Researcher: The site on our target, an SH3 domain-containing protein from Sphingomonadales, mixes aliphatic strands with loops rich in small residues. How can a nanobody grip a surface with so few charged side chains?
Target sequence: MRLADRVFAPHYAAPVLMVVSRATALRAARESDSDVRTGLVPGDVFEVFELAGGNAWGKAPGCGLVGYLDETALVRASS
Starting nanobody: QVQLVESGGGLVQAGGSLRLSCVVSGSISDYKFIGWYRQAPGKQRELVAAILTGGALVYVDSVKGRFTISKDNAKKTVYLQMNSLKPEDTADYFCNLRFDDYKGDQVWGQGTQVTVSS

Computed backbone of the complex, before any changes:
Amino acid sequence: MRLADRVFAPHYAAPVLMVVSRATALRAARESDSDVRTGLVPGDVFEVFELAGGNAWGKAPGCGLVGYLDETALVRASS
Amino acid sequence: QVQLVESGGGLVQAGGSLRLSCVVSGSISDYKFIGWYRQAPGKQRELVAAILTGGALVYVDSVKGRFTISKDNAKKTVYLQMNSLKPEDTADYFCNLRFDDYKGDQVWGQGTQVTVSS
Repeated sequence: MRLADRVFAPHYAAPVLMVVSRATALRAARESDSDVRTGLVPGDVFEVFELAGGNAWGKAPGCGLVGYLDETALVRASS
Repeated sequence: QVQLVESGGGLVQAGGSLRLSCVVSGSISDYKFIGWYRQAPGKQRELVAAILTGGALVYVDSVKGRFTISKDNAKKTVYLQMNSLKPEDTADYFCNLRFDDYKGDQVWGQGTQVTVSS
């Protein structure tokens, strides 16, 4: 039996494609004062794995970094 | 080198409409991101609307239902149809094109001013 790695594996999360609408910080943790990994600017794409507690957790494919940002700085893309 | 020229701005009363145009000196079909931005005095430039690779559309909440982004590849032109304009839409509006999803090569226009009076 293959042990499902679902608790720690991102393959159970279908990313939602979003776009940064205003300058914001990609942070290391959920807390608003946690370390900034990079700045994101309007137009940057962000792949969201989870929206919770006012944060988006996801990946910035432009720089390859994963982190948390203020969800109000993101807008959904429609197809 | 690709150049962008925005036009269609002006003074309009609240509730009115404007159509912004962004004429591109080269083909627009290969860009991964086509966007309209705006900047009001004393504020940061913000995204308004965008067309992503694959045709997905993006609108910020403050303009949903009022603004429509579109493009015409044959005319090398990007449009922003702006309806039900409000004084808070007053800003310089800029067209932006990017070749990839990264902060690589991108092109900006000079902007066109939109002023919405009450």

Modeller: At first, it has no reliable pose there. Every structure and binding outcome here is computed, not measured. Numbering runs sequentially along each chain, without an antibody scheme. All mutations are in the nanobody, and each mutant is built on and compared with the best design so far, the reference.

Researcher: In CDR2, take Ala56 to Arg with Val58 to Ala. Is predicted binding increased, decreased or unchanged?

Modeller: Greatly increased, so this becomes the reference. A defined pose appears, with Arg56 against target Ser78 and Ala58 against target Ala77. This mutant alone cannot divide the credit between them.

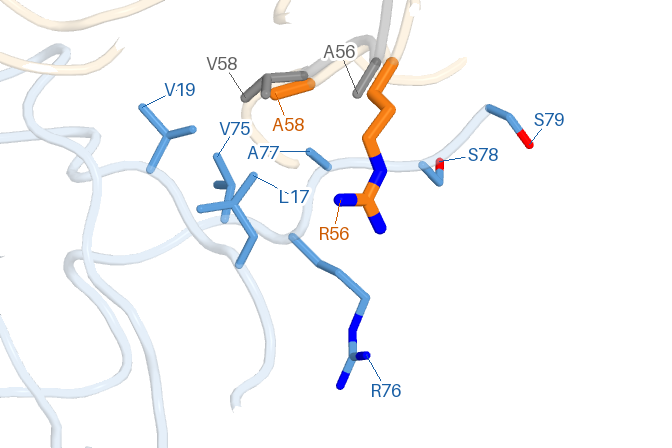
Ala56 to Arg and Val58 to Ala near target Ala77 and Ser78, with old side chains gray, new ones orange and target residues blue. These views use one predicted model apiece and draw its polar contacts as dashes; the text counts only contacts that most of the models share.

Researcher: Would Ala58 to Ser make a stronger or weaker candidate?

Modeller: Far weaker, by prediction. Ala58 rests on target Ala77, whereas serine leaves no reliable pose. A hydroxyl is probably costly to bury beside that methyl group.

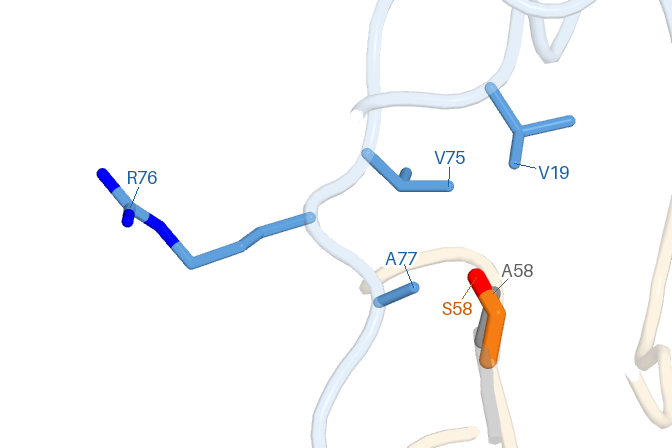
Ala58 to Ser, overlaid on the reference pose, near target Val19, Val75 and Ala77.

Researcher: What's the verdict on Arg98 to Phe, in CDR3?

Modeller: Very unfavourable, with much weaker predicted binding. Arg98 hydrogen-bonds to the backbone of target Gly43. A phenyl ring cannot donate that bond, which may be why the pose becomes uncertain.

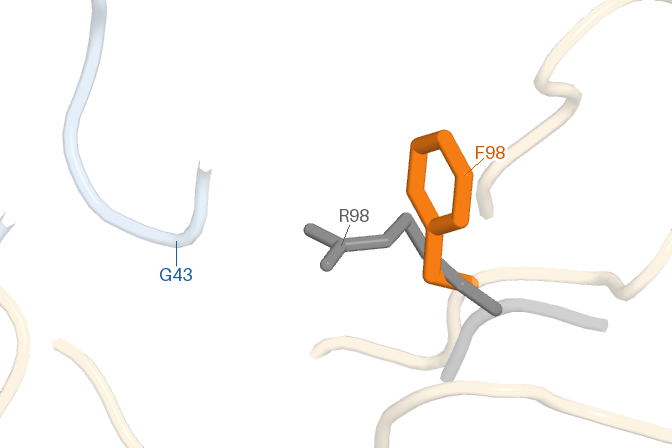
Arg98 to Phe, overlaid on the reference pose, near target Gly43.

Researcher: How would you classify Leu57 to Tyr with Tyr59 to His, in CDR2?

Modeller: Predicted binding decreases. Position 57 keeps its backbone hydrogen bond with target Ser78, and 59 still only grazes target Val75. Framework Tyr37 gains a hydrogen bond to the backbone of target Pro42, but Ala58 leaves target Ala77. Either mutation could be responsible.

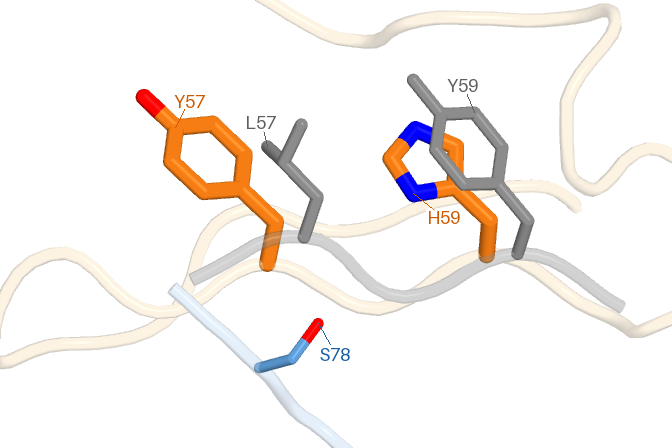
Leu57 to Tyr and Tyr59 to His, with target Ser78.

Researcher: Is Lys103 to Arg, in CDR3, stronger or weaker?

Modeller: Stronger, the prediction suggests, and it becomes the reference. Arginine keeps lysine's salt bridge with target Asp44 and also packs against that residue and target Val41. Its broad guanidinium group probably adds contact surface while preserving the charge.

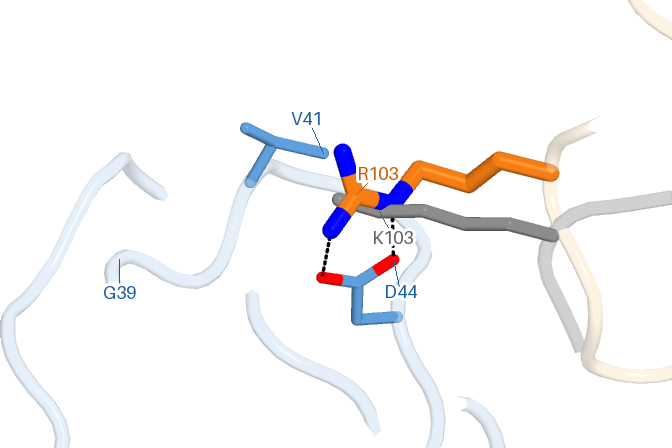
Lys103 to Arg near target Gly39, Val41 and Asp44.

Researcher: Your verdict on Asp101 to Trp, in the same loop?

Modeller: Unfavourable, with weaker modelled binding. Tryptophan keeps aspartate's contact with target Val45 and adds target Pro61. However, although Leu47 reaches target Gly43, it loses its backbone bond with target Ser21, while Phe33 leaves target Val19 and Tyr37 leaves target Pro42. The bulky ring may shift the whole nanobody.

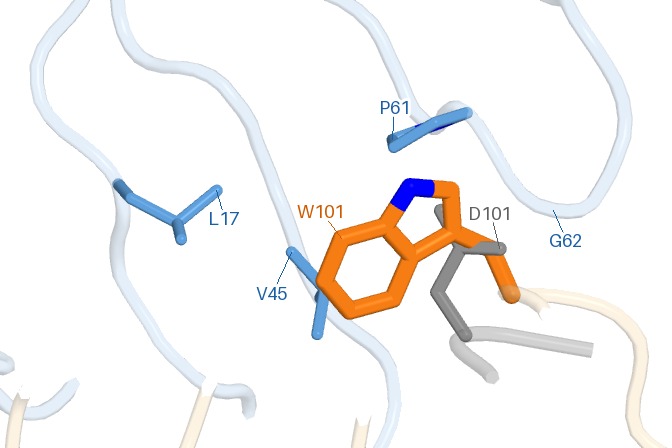
Asp101 to Trp near target Val45 and Pro61.

Researcher: Does Leu57 to Val raise binding, lower it or leave it unchanged?

Modeller: It lowers predicted binding. The backbone bond with target Ser78 survives, but Phe33 loses target Val19, and Leu47 loses its packing and hydrogen bond with target Ser21. The side chain at 57 may help position the binding face indirectly.

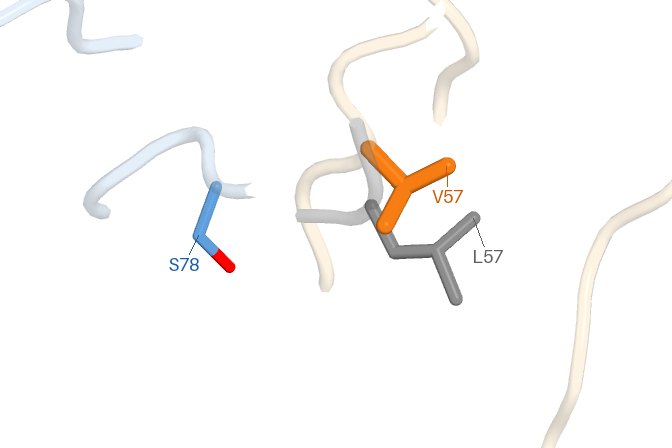
Leu57 to Val beside target Ser78.

Researcher: Would Arg98 to Lys be a stronger or weaker candidate?

Modeller: Weaker, as modelled. Lysine loses the bond to target Gly43 and finds no lasting partner. Tyr37 gains a bond to target Pro42, but Phe33 leaves target Val19. Taken with the phenylalanine result, this suggests that arginine's reach and hydrogen-bonding geometry matter beyond its charge.

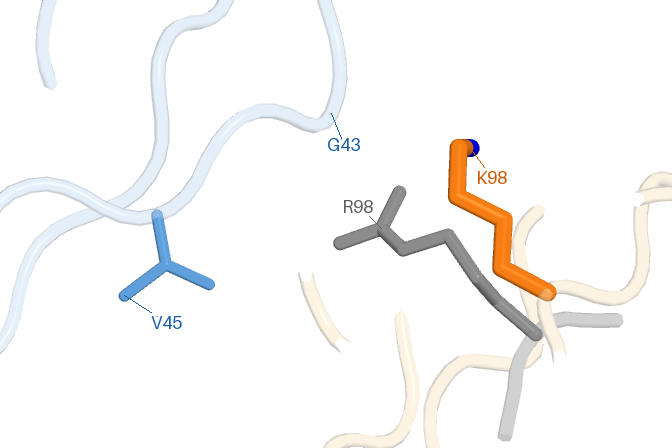
Arg98 to Lys near target Gly43 and Val45.

Researcher: What's the verdict on Asp101 to Glu?

Modeller: Favourable: predicted binding improves, and we carry it forward. Aspartate packs on target Val45, while glutamate only brushes that residue and target Leu17. Arg103 gives up target Val41 and the Asp44 salt bridge to pack on target Gly62 and hydrogen-bond to its backbone. The longer side chain may let CDR3 resettle, though these contacts don't clearly explain the gain.

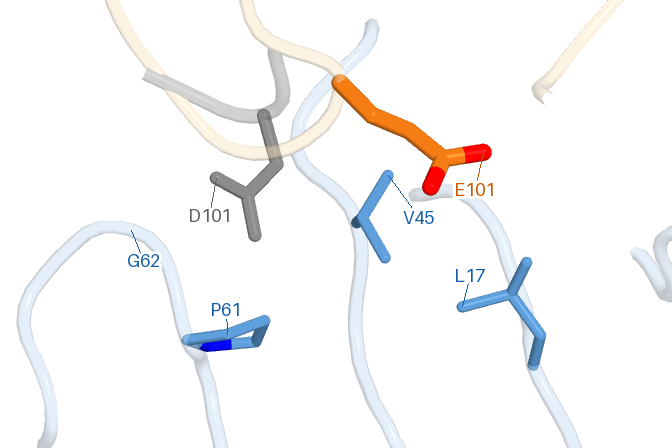
Asp101 to Glu near target Leu17, Val45 and Gly62.

Researcher: Classify the effect of Ala58 to Val on this reference.

Modeller: Predicted binding decreases sharply. Valine touches more than alanine does, adding target Val19 and Val75 to Ala77. Yet Leu52 loses target Ala77, and Arg103 loses target Gly62. The extra bulk plausibly props the surfaces apart.

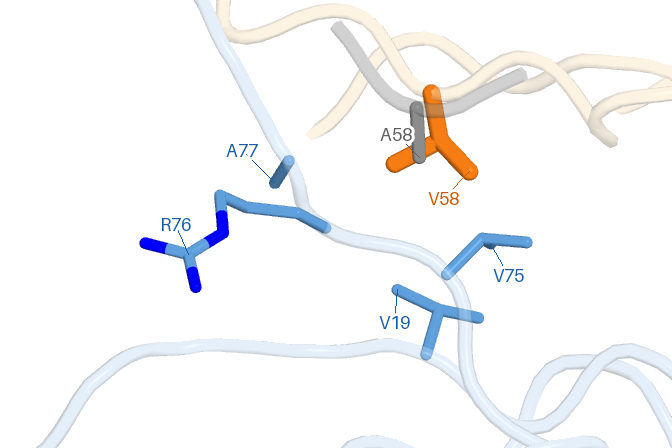
Ala58 to Val near target Val19, Val75 and Ala77.

Researcher: Is Tyr59 to Lys with Tyr102 to Asp stronger or weaker?

Modeller: Neither; it seems equivalent in the prediction, so the reference stays. Position 59 remains marginal near target Val75. In CDR3, tyrosine's packing on target Val45 and Pro61 gives way to a faint contact with target Gly62. Ala58 loses target Ala77, while Arg103 trades target Gly62 for the Asp44 salt bridge. Losses and gains may cancel.

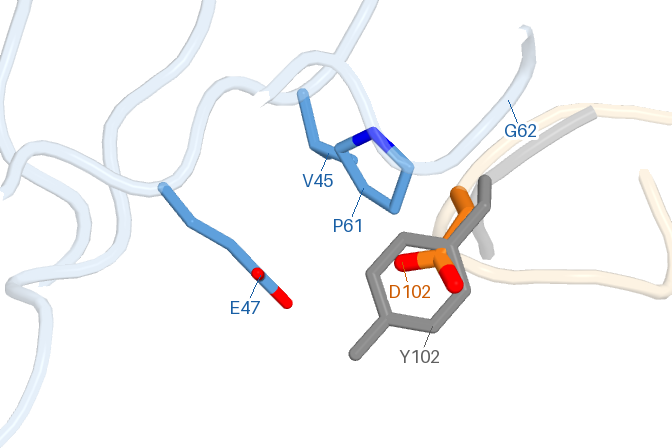
Tyr102 to Asp near target Val45, Pro61 and Gly62.

Researcher: In CDR1, what's the verdict on Lys32 to Phe with Phe33 to Leu?

Modeller: Favourable, with better predicted binding, and both enter the reference. Lys32 has no lasting contact, but Phe32 lies on target Val45, a suitable nonpolar partner. Leu33 keeps target Val19 and gives up Gly43. Arg98 gains a salt bridge with target Asp44, Arg103 moves its hydrogen bond from target Gly62 to Gly39, and Tyr102 shifts from target Val45 and Pro61 to Gly62. The gain belongs to the pair.

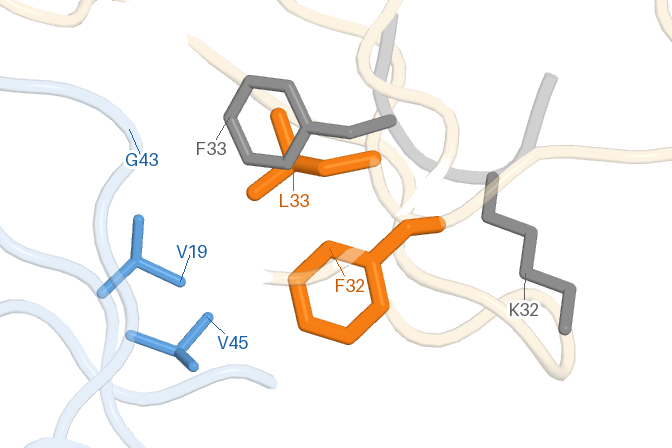
Lys32 to Phe and Phe33 to Leu near target Val19, Gly43 and Val45.

Researcher: How would you classify Leu33 to Gly with Leu57 to Ile?

Modeller: Modelled binding decreases. Glycine has no side chain to cover target Val19, while Ile57 keeps the backbone bond with target Ser78. Leu52 loses target Leu17, Val19 and Ala77, and new contacts from Arg56, Ala58 and Glu101 apparently don't compensate. A disrupted hydrophobic cluster is plausible, but neither mutation is isolated.

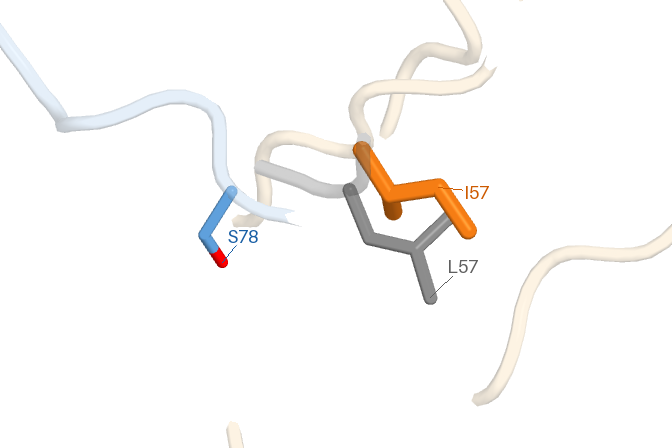
Leu57 to Ile beside target Ser78.

Researcher: Would Arg56 to His with Ala58 to Tyr be stronger or weaker?

Modeller: Far weaker, by prediction, with no dependable pose. In the reference, Arg56 hydrogen-bonds to the backbone of target Ala77 and lies along Ala77 and Ser78, while Ala58 also meets Ala77. Histidine may lack the reach, tyrosine may be too large, or both.

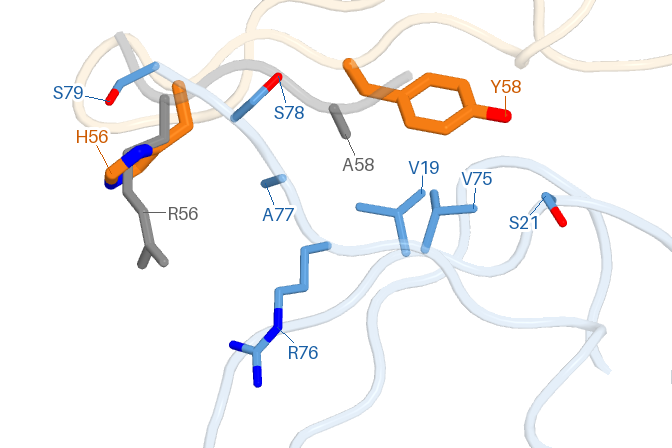
Arg56 to His and Ala58 to Tyr near target Val75, Ala77 and Ser78.

Researcher: Your verdict on Glu101 to Leu?

Modeller: Neutral. Predicted binding is about the same, so glutamate stays. Both side chains rest against target Pro61, suggesting that moderate size matters more here than charge.

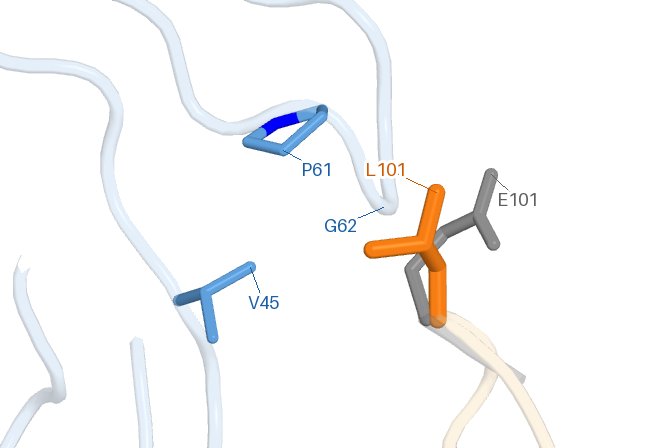
Glu101 to Leu near target Val45, Pro61 and Gly62.

Researcher: Does Phe32 to Val increase binding, decrease it or leave it unchanged?

Modeller: Predicted binding decreases. Phenylalanine covers target Val45, whereas valine makes no lasting contact. It is nonpolar too, but probably too short to span the gap.

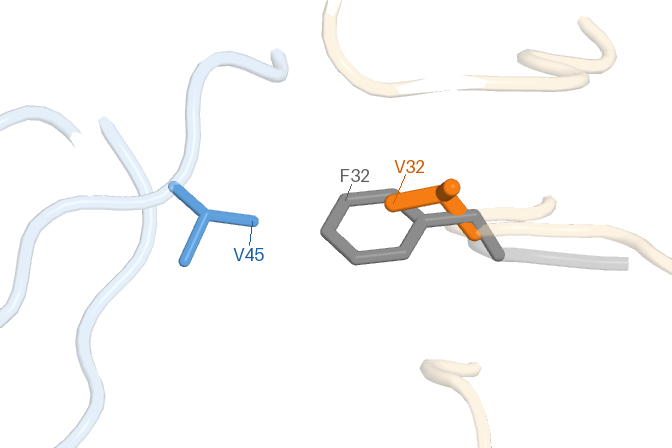
Phe32 to Val near target Val45.

Researcher: With Phe32 and Leu33 in place, is Ala58 to Val stronger or weaker?

Modeller: Weaker, the model suggests. Valine again adds target Val19 and Val75 to alanine's Ala77 contact, and Leu57 gains a hydrogen bond to target Ser78. But Leu52 loses target Leu17 and Ala77. In both backgrounds, valine's extra contacts seem to come at Leu52's expense.

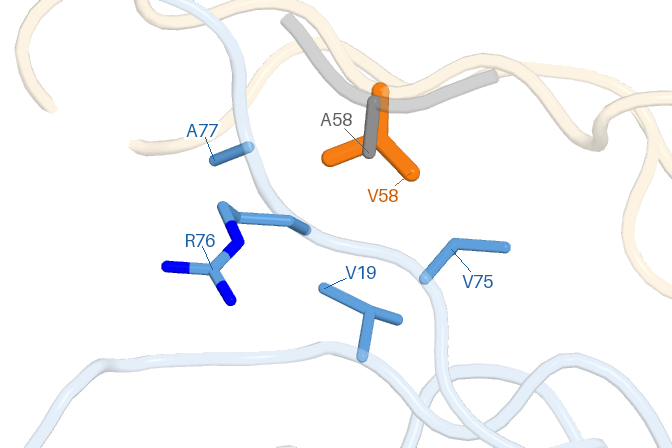
Ala58 to Val near target Val19, Val75 and Ala77.

Researcher: Which design is best overall?

Modeller: The one carrying Phe32, Leu33, Arg56, Ala58, Glu101 and Arg103. It is predicted to bind far better than the start, with a confident interface.
Its sequence: QVQLVESGGGLVQAGGSLRLSCVVSGSISDYFLIGWYRQAPGKQRELVAAILTGGRLAYVDSVKGRFTISKDNAKKTVYLQMNSLKPEDTADYFCNLRFDEYRGDQVWGQGTQVTVSS

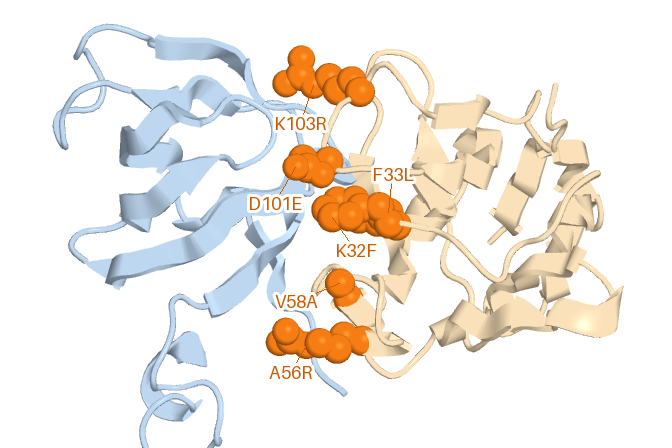
The final complex, with the target pale blue, the nanobody pale orange and side chains that differ from the start as orange spheres.

Researcher: So what does this target want from a binder?

Modeller: The predictions favor nonpolar side chains sized to fit its strands: Phe32 reaching target Val45, Leu33 on target Val19, and Leu52 across target Leu17, Val19 and Ala77. Framework Tyr37, Leu47 and Val60 extend that surface over target Pro42, Ser21 and Val75, respectively. Position 58 does best as alanine, and 57 as leucine, its backbone bonded to target Ser78.

They also favor arginines that hydrogen-bond to the target's backbone: Arg56 to Ala77, Arg98 to Gly43 and Arg103 to Gly39, with the latter two also pairing with target Asp44. Position 101 accepts glutamate or leucine, while 59 and 102 look less demanding, at least when changed together.

They argue against polarity or extra bulk at 58, replacing Arg98 even with lysine, tryptophan at 101, and valine at 32 or 57. Extra contacts at one position seem to help little when they cost the fit elsewhere.